# Side-chain changes in a minibinder for dimethylamine corrinoid protein 3

The target is dimethylamine corrinoid protein 3.

Target sequence: MSKEEILKELREGVLNYDEERVKKAAMRALEEGIDPFLAIKEGLTPAINEIGKKFERMEIFLPQLTIAAKAMEAGVAILEPALDKSQGEKVKLGKVVIGTVQGDIHSIGKNIVATMLRAAGFEVIDLGVDVAVDKFLEAAERAKADIIAASALMSFTKVMQRDLVEYLKSVGARDKYKLMVGGGPVNEEWAREIGADGYAEDAIKAVKVAKELLGLK

Starting minibinder sequence: MRELTEEQKKLVEVIKEEFAELPEEKVERFKEILEEKGVTEEQIPEIAAMELDGLLKMSDSQVKYIREKVEAGEYSEDDSFVIKFLIKVREELQ

Folding the sequences together gives this model.
């Protein structure tokens, strides 16, 4: 198969929710000596971006996002080990620490966001739920994260997102990390009020915001 | 939003029949969930039909994976409610 045919198979595999097709195309790319960086950047990445556009246009919904992300991750799992160290750094968009704020035990929207961020090429450290503000910083320092993402799914727990901002300021760490917020009671006005760097209303927007915060695109 | 296909139009009637068989409180919850996402009450059967069509095109193994994500808490309670309803309708049509 030609390089162009293999790249097309990678793209169509993700677009058609076909994990086996993606895995076959990824393996064929390695067998034919195609640059694994090119296969990710020009094969897989454009496909997941198009899936995001379809979701925004209401042409697909959450189960299709989930299956497309799974297919994308399967392709990356085959291609990523073949990258050299420099290429690996170029493919990874950034590192995100994500969690649901203290007093909030809902994991649901956060887990979908984490899945889509991983599919897009972010490395994600998921702290789970009921996460204290100091634990967000501790994890971000340990991982050398670029972004802290804090989810709140109840009106009374969203104030912990403000506490996170104020905590980061109080210890001199606020400028070290981009802060993204989300969750049902969270909106763009709230994000601006507390001094977050970005707001995402869903998992696709979360990927876009994360890229924007890091100057990618 | 694009126009419904002829198959999706048939699924609108399936959705309406399923709503008629559900307890009223579950139908109202389904409507509230979609209305919070910006779907008008008139659009609700059409959106649900498009979502059902998407699930009907999935393999049994893909639907099993989605069900596992629902059980693992990977979706919100509201999204899980909608997804479970549509999976049940899919099973009835097969």
């Amino acid at each position: 198969m030609s390089k162009e045919e293999i790249l097309k198979e990678l793209r169509e595999g993700v677009l058609n929710y076909d994990e086996e097709r993606v895995k076959k195309a990824a393996m064929r790319a390695l067998e034919e000596g195609i640059d694994p960086f090119l296969a990710i950047k020009e094969g897989l990445t454009p496909a997941i971006n198009e899936i995001g556009k379809k979701f925004e246009r209401m042409e697909i919904f959450l189960p299709q996002l989930t299956i497309a992300a799974k297919a994308m991750e399967a392709g990356v799992a085959i291609l990523e080990p073949a990258l050299d160290k420099s290429q690996g750094e170029k493919v990874k968009l950034g590192k995100v620490v994500i969690g649901t704020v203290q007093g909030d035990i809902h994991s649901i929207g956060k887990n979908i966001v984490a899945t889509m961020l991983r599919a897009a090429g972010f490395e994600v450290i998921d702290l789970g739920v009921d996460v204290a503000v100091d634990k967000f910083l501790e994890a971000a320092e340990r991982a050398k994260a670029d972004i802290i993402a804090a989810s709140a799914l109840m009106s009374f727990t969203k104030v912990m997102q403000r506490d996170l901002v104020e905590y980061l300021k109080s210890v001199g760490a606020r400028d070290k990390y981009k802060l993204m917020v989300g969750g049902g009671p969270v909106n763009e006005e709230w994000a601006r009020e507390i001094g977050a760097d970005g707001y995402a209303e869903d998992a696709i927007k979360a990927v876009k915001v994360a890229k924007e915060l890091l100057g990618l695109k | 939003m694009r126009e419904l296909t002829e198959e999706q139009k048939k699924l609108v009637e399936v959705i309406k029949e399923e709503f008629a068989e559900l307890p009223e409180e579950k139908v109202e919850r389904f409507k509230e969930i979609l209305e919070e996402k910006g779907v008008t009450e008139e659009q609700i059967p059409e959106i649900a039909a498009m979502e059902l069509d998407g699930l009907l095109k999935m393999s049994d193994s893909q639907v099993k994976y989605i069900r596992e994500k629902v059980e693992a808490g990977e979706y919100s309670e509201d999204d899980s409610f909608v997804i479970k309803f549509l999976i049940k309708v899919r099973e009835e049509l097969q």

All structures and outcomes here are computed predictions, untested by experiment.

Candidate 1. E51W ranks far better than the starting design. Glu51, in the binder's third helix, rests only against target Phe61. Trp51 keeps that contact, extends over target Met58 and Ile60, and hydrogen bonds to the backbone of both. Elsewhere, binder Lys37, Met50 and Lys69 gain contacts with target Phe61, Glu59 and Ile108 respectively, while binder Leu55 leaves Phe61. A broad indole ring probably suits this largely nonpolar target loop better than a carboxylate, which is costly to remove from water. The change is carried forward.

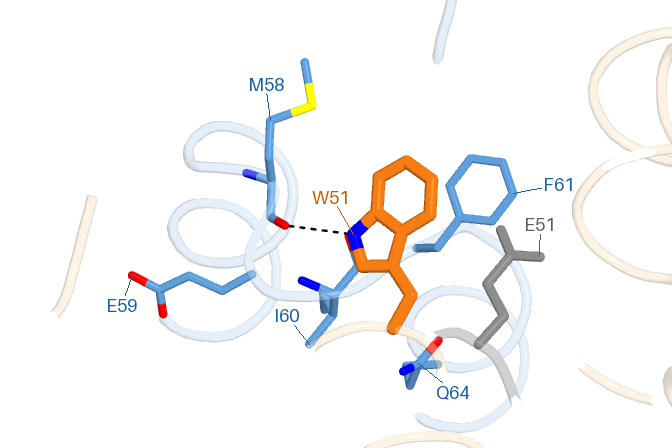
E51W beside target Met58, Glu59, Ile60, Phe61 and Gln64, with the old side chain in gray, the new one in orange and target residues in blue. Dashes in these pictures mark polar contacts in a single prediction; the description keeps to bonds found in a majority of the models.

Candidate 2. G54N + A72T ranks about level with the best design so far. In the binder's third helix, Gly54 only grazes target Gln64, whereas Asn54 lies against it and hydrogen bonds to the backbone of target Glu59. Binder position 72, in the fourth helix, makes no lasting target contact as either alanine or threonine. Binder Leu55 loses touch with target Pro63, which may offset what the asparagine adds. Neither change is kept.

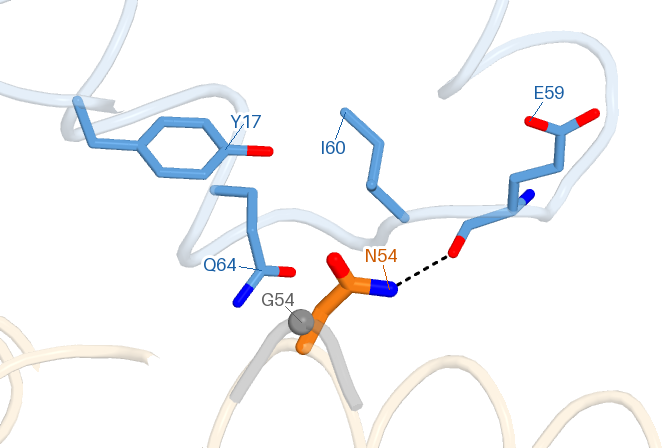
G54N with target Tyr17, Glu59, Ile60 and Gln64.

Candidate 3. L55Y + K69H leaves the ranking essentially unchanged. Tyr55, in the binder's third helix, retains the leucine's contact with target Pro63 and also reaches Gln64. His69, in the fourth helix, meets target Ile108 as the lysine does, and binder Ile47 comes away from target Met58. The pair seems to redistribute contacts without a net benefit, and it is set aside.

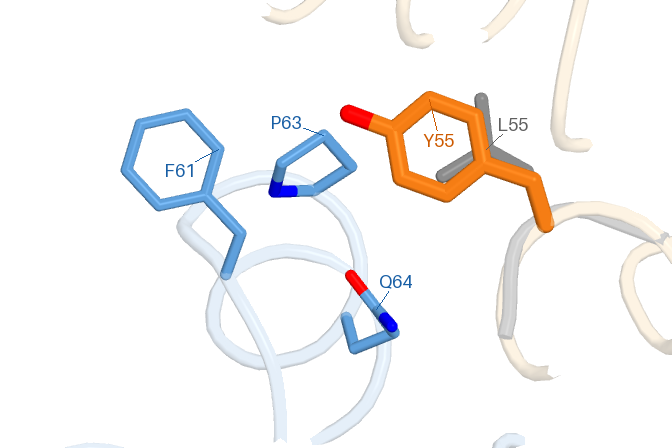
L55Y with target Phe61, Pro63 and Gln64.

Candidate 4. With R2V, the design ranks neither higher nor lower. Arg2, in the loop at the binder's amino terminus, lies against target Glu59 and forms a salt bridge with it. Valine preserves the contact but cannot pair with the charge. The bridge therefore appears to contribute little, as is common where water competes for both partners. Arg2 stays.

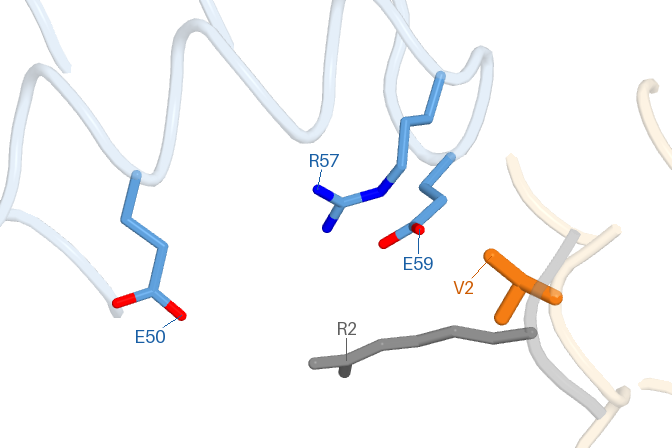
R2V with target Glu50, Arg57 and Glu59.

Candidate 5. M58F + Y75F outperforms the best design so far in silico. Both positions lie in binder loops. The binder's Met58 touches target Pro63 and Ile67, and Phe58 adds target Tyr17 and Gln64 to these. Phe75 stays against target Leu62 but lacks the tyrosine's hydrogen bond to target Thr66. Binder Leu55 and Gln62 also lose contact with target Pro63 and Ile67 respectively. The gain could come from wider coverage at position 58, from no longer burying a hydroxyl at 75, or from both. The two changes are carried forward together.

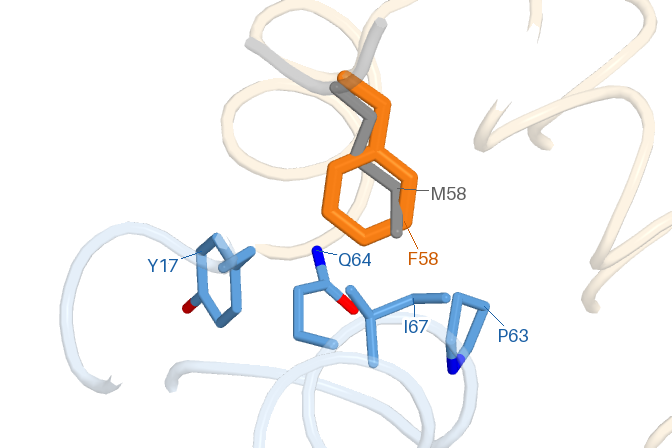
M58F with target Tyr17, Pro63, Gln64 and Ile67.

Candidate 6. K69L ranks higher than the best design so far. This residue of the binder's fourth helix sits against target Ile108 before and after, so the contacts alone do not explain the gain. A plausible reason is that leucine gives the isoleucine a hydrocarbon partner without bringing a charged amine close to it. Leu69 is adopted.

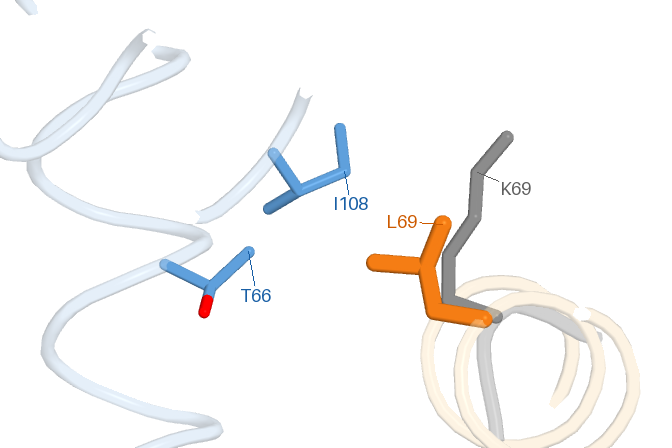
K69L with target Thr66 and Ile108.

Candidate 7. I47F + M50K makes no clear difference to the ranking. In the binder's third helix, Phe47 meets target Met58 just as Ile47 does, while Lys50 only brushes target Glu59, against which Met50 rests. Binder Lys37 picks up a contact with target Met58. Although lysine and glutamate carry opposite charges, no salt bridge appears between Lys50 and Glu59 in the model. Both changes are dropped.

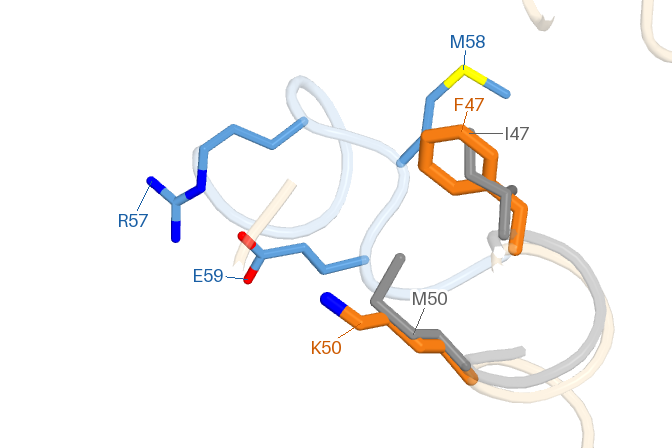
I47F + M50K with target Arg57, Met58 and Glu59.

Candidate 8. R29Y ranks on a par with the best design so far. Position 29 is in the binder's second helix, where neither arginine nor tyrosine holds a consistent contact with the target. Exchanging a charge for an aromatic ring presumably matters little when there is no partner across the interface. Arg29 is retained.

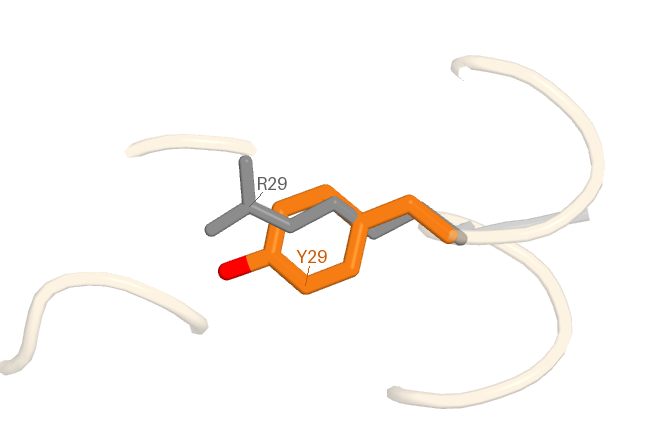
R29Y, with no target residue near enough to be drawn.

Candidate 9. After G73S, the ranking stays about where it was. Glycine and serine at this binder loop position both make only glancing contact with target His106 and Leu153. The loop seems to have room for a small side chain, but the added hydroxyl finds no hydrogen bond on the target. Gly73 remains.

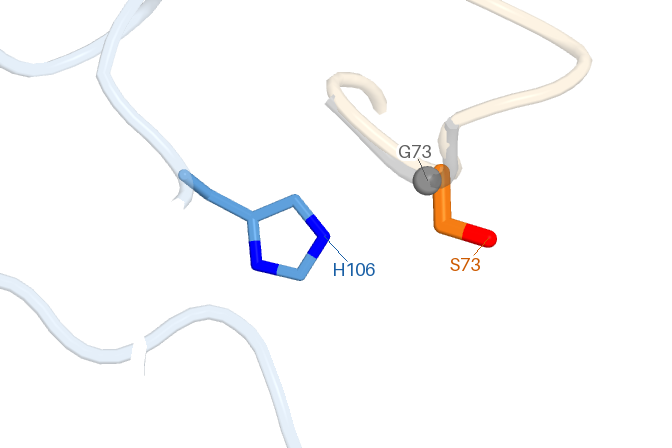
G73S with target His106.

Candidate 10. Q62T ranks much the same as the best design so far. From the binder's fourth helix, Gln62 hydrogen bonds to the backbone of target Tyr17. The shorter threonine gives up that bond and leans on target Ile67. Binder Leu55 regains target Pro63, while the backbone of binder Trp51 loses a hydrogen bond to target Gln64. The added nonpolar contacts may roughly balance the lost polar ones. The change is not taken up.

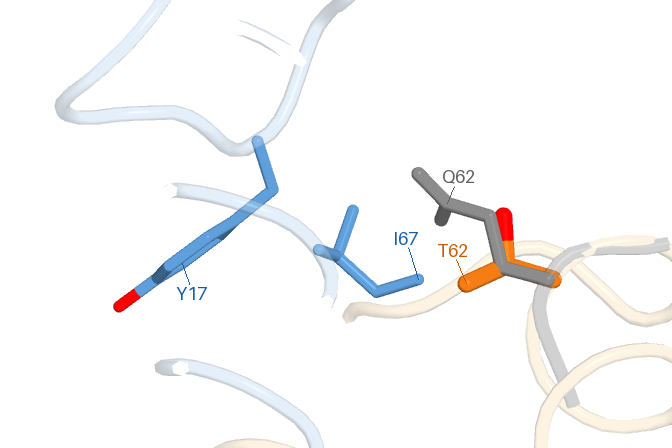
Q62T with target Tyr17 and Ile67.

Candidate 11. A72H is neutral in the ranking. In the best design so far, Ala72 of the binder's fourth helix hydrogen bonds through its backbone to target His106, and His72 does the same. Because the bond belongs to the main chain, the identity of the side chain probably has little bearing on it. Ala72 is kept.

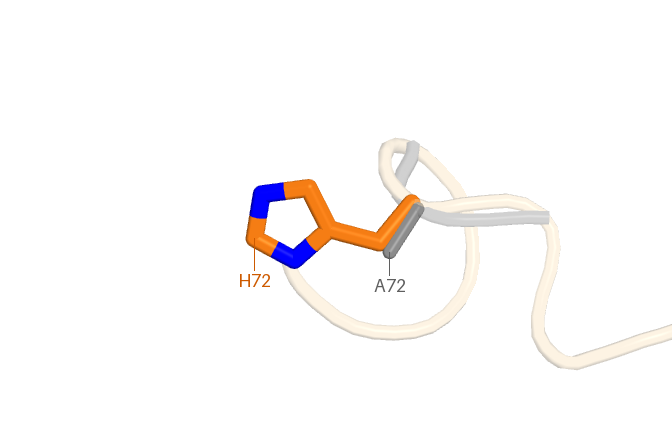
A72H, with no target residue within drawing range.

Candidate 12. F58Q ranks about equal to the best design so far. The binder's loop residue Phe58 covers target Tyr17, Pro63, Gln64 and Ile67. Gln58 lies against Gln64 alone, but hydrogen bonds to it and to the backbone of Pro63. Binder Leu55 and Gln62 recover contact with target Pro63 and Ile67 respectively, and the backbone bond from binder Trp51 to target Gln64 disappears. Polar bonds and adjusting neighbors can apparently stand in for the ring, which cautions against crediting candidate 5 to Phe58 alone. Phenylalanine stays in place.

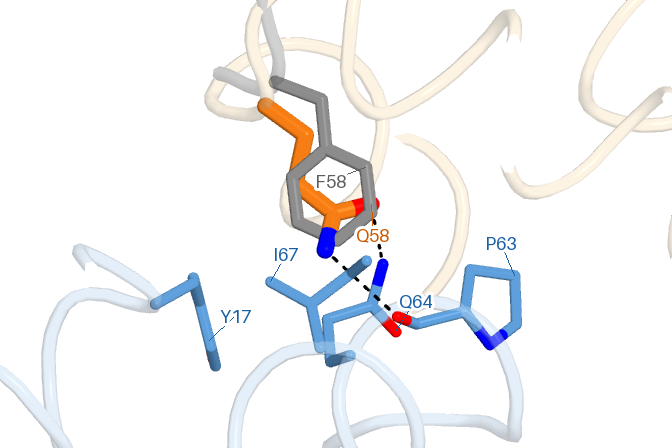
F58Q with target Tyr17, Pro63, Gln64 and Ile67.

Candidate 13. F58M + E74F underperforms the best design so far by a wide margin in silico. Methionine at binder position 58 keeps target Pro63, Gln64 and Ile67 but loses Tyr17. Glu74, in the loop after the binder's fourth helix, lies against target His106 and Ile108 and hydrogen bonds to the backbone of Ser107 and Ile108. Phe74 touches target Ile108 and Leu153 and makes neither bond. The backbone bond from binder Ala72 to target His106 also goes. Binder Leu55, Gln62 and Tyr65 gain contacts with target Pro63, Ile67 and Ile108 respectively, without rescuing the design. The lost hydrogen bonds are a likely cause, though this pair cannot separate the two changes. Neither is kept.

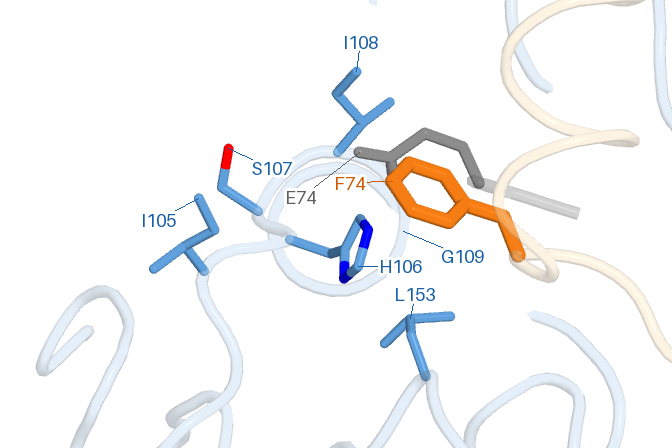
E74F with target Ile105, His106, Ser107, Ile108, Gly109 and Leu153.

Candidate 14. E74Y ranks far lower than the best design so far. Binder Tyr74 settles against target Gly109 and Leu153, giving up the glutamate's contacts with His106 and Ile108 and its bonds to the backbone of Ser107 and Ile108. Binder Tyr65 again reaches target Ile108. Here the loss traces to position 74 alone. A carboxylate can accept hydrogen bonds from neighboring backbone NH groups in a loop, and neither aromatic replacement seems able to reproduce that arrangement, even with a hydroxyl. Glu74 is retained.

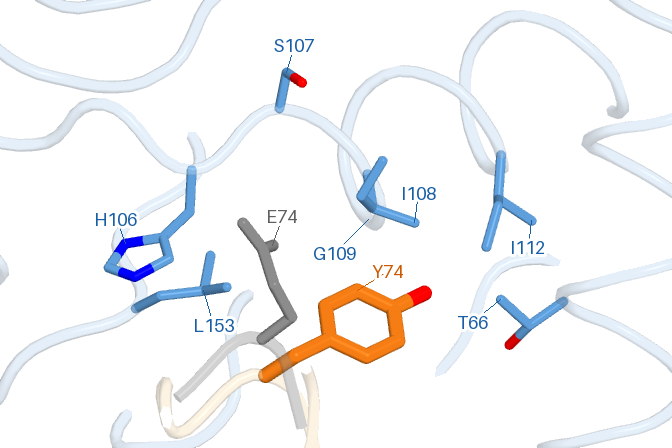
E74Y with target Thr66, His106, Ser107, Ile108, Gly109, Ile112 and Leu153.

Candidate 15. M50V produces no appreciable shift in rank. Valine in the binder's third helix touches target Glu59 as methionine does, although the backbone bond from binder Trp51 to target Gln64 is lost. Together with candidate 7, this suggests that position 50 asks little of its side chain. Met50 stays.

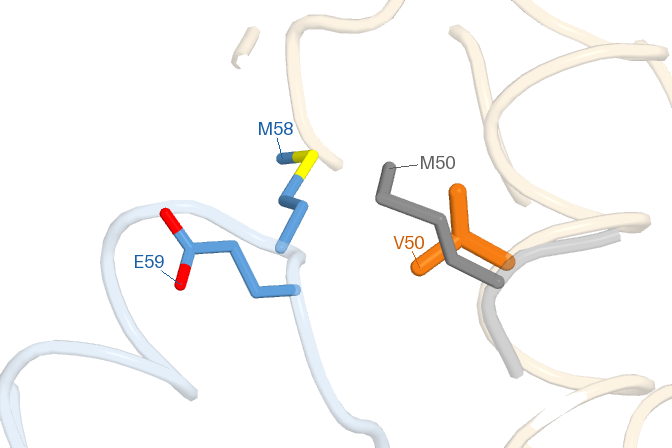
M50V with target Met58 and Glu59.

The best design overall is candidate 6, which carries E51W + M58F + K69L + Y75F. It ranks far better than the start, and its interface is predicted with confidence.

Final sequence: MRELTEEQKKLVEVIKEEFAELPEEKVERFKEILEEKGVTEEQIPEIAAMWLDGLLKFSDSQVKYIRELVEAGEFSEDDSFVIKFLIKVREELQ

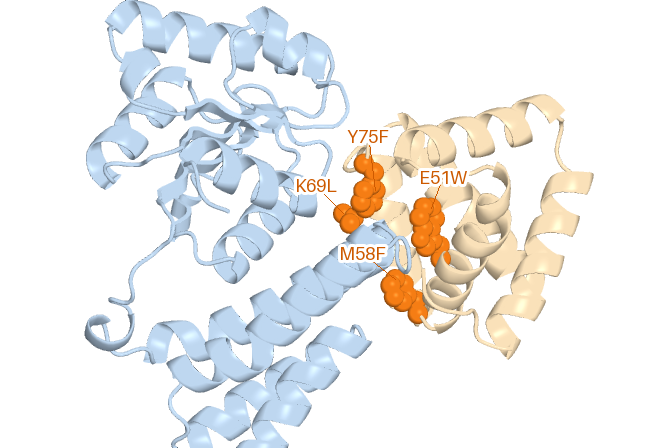
The whole final complex, with the target in pale blue, the binder in pale orange and the side chains that differ from the start as orange spheres.

The predictions favor a binder that meets two target loops with different chemistry. The loop from target Met58 to Phe61 is best served, among the residues tried, by tryptophan at binder position 51, which combines a broad nonpolar surface with hydrogen bonds to the target backbone. The stretch from target His106 to Ile108 favors glutamate at binder position 74 to engage its backbone, and leucine over lysine at 69 against the isoleucine side chain.

Between these sites, binder Phe58, Tyr65, Ile66, Phe75 and Ile83 give a mostly nonpolar cover to the target helix bearing Leu62, Pro63 and Ile67. Phenylalanines at 58 and 75 are favored as a pair, though glutamine does about as well at 58. The changes tried at binder positions 2, 29, 47, 50, 54, 55, 62, 72 and 73 bring no predicted advantage, even when they add a contact. The predictions argue against returning to glutamate at 51 or lysine at 69, and strongly against trading the hydrogen bonds of Glu74 for an aromatic ring.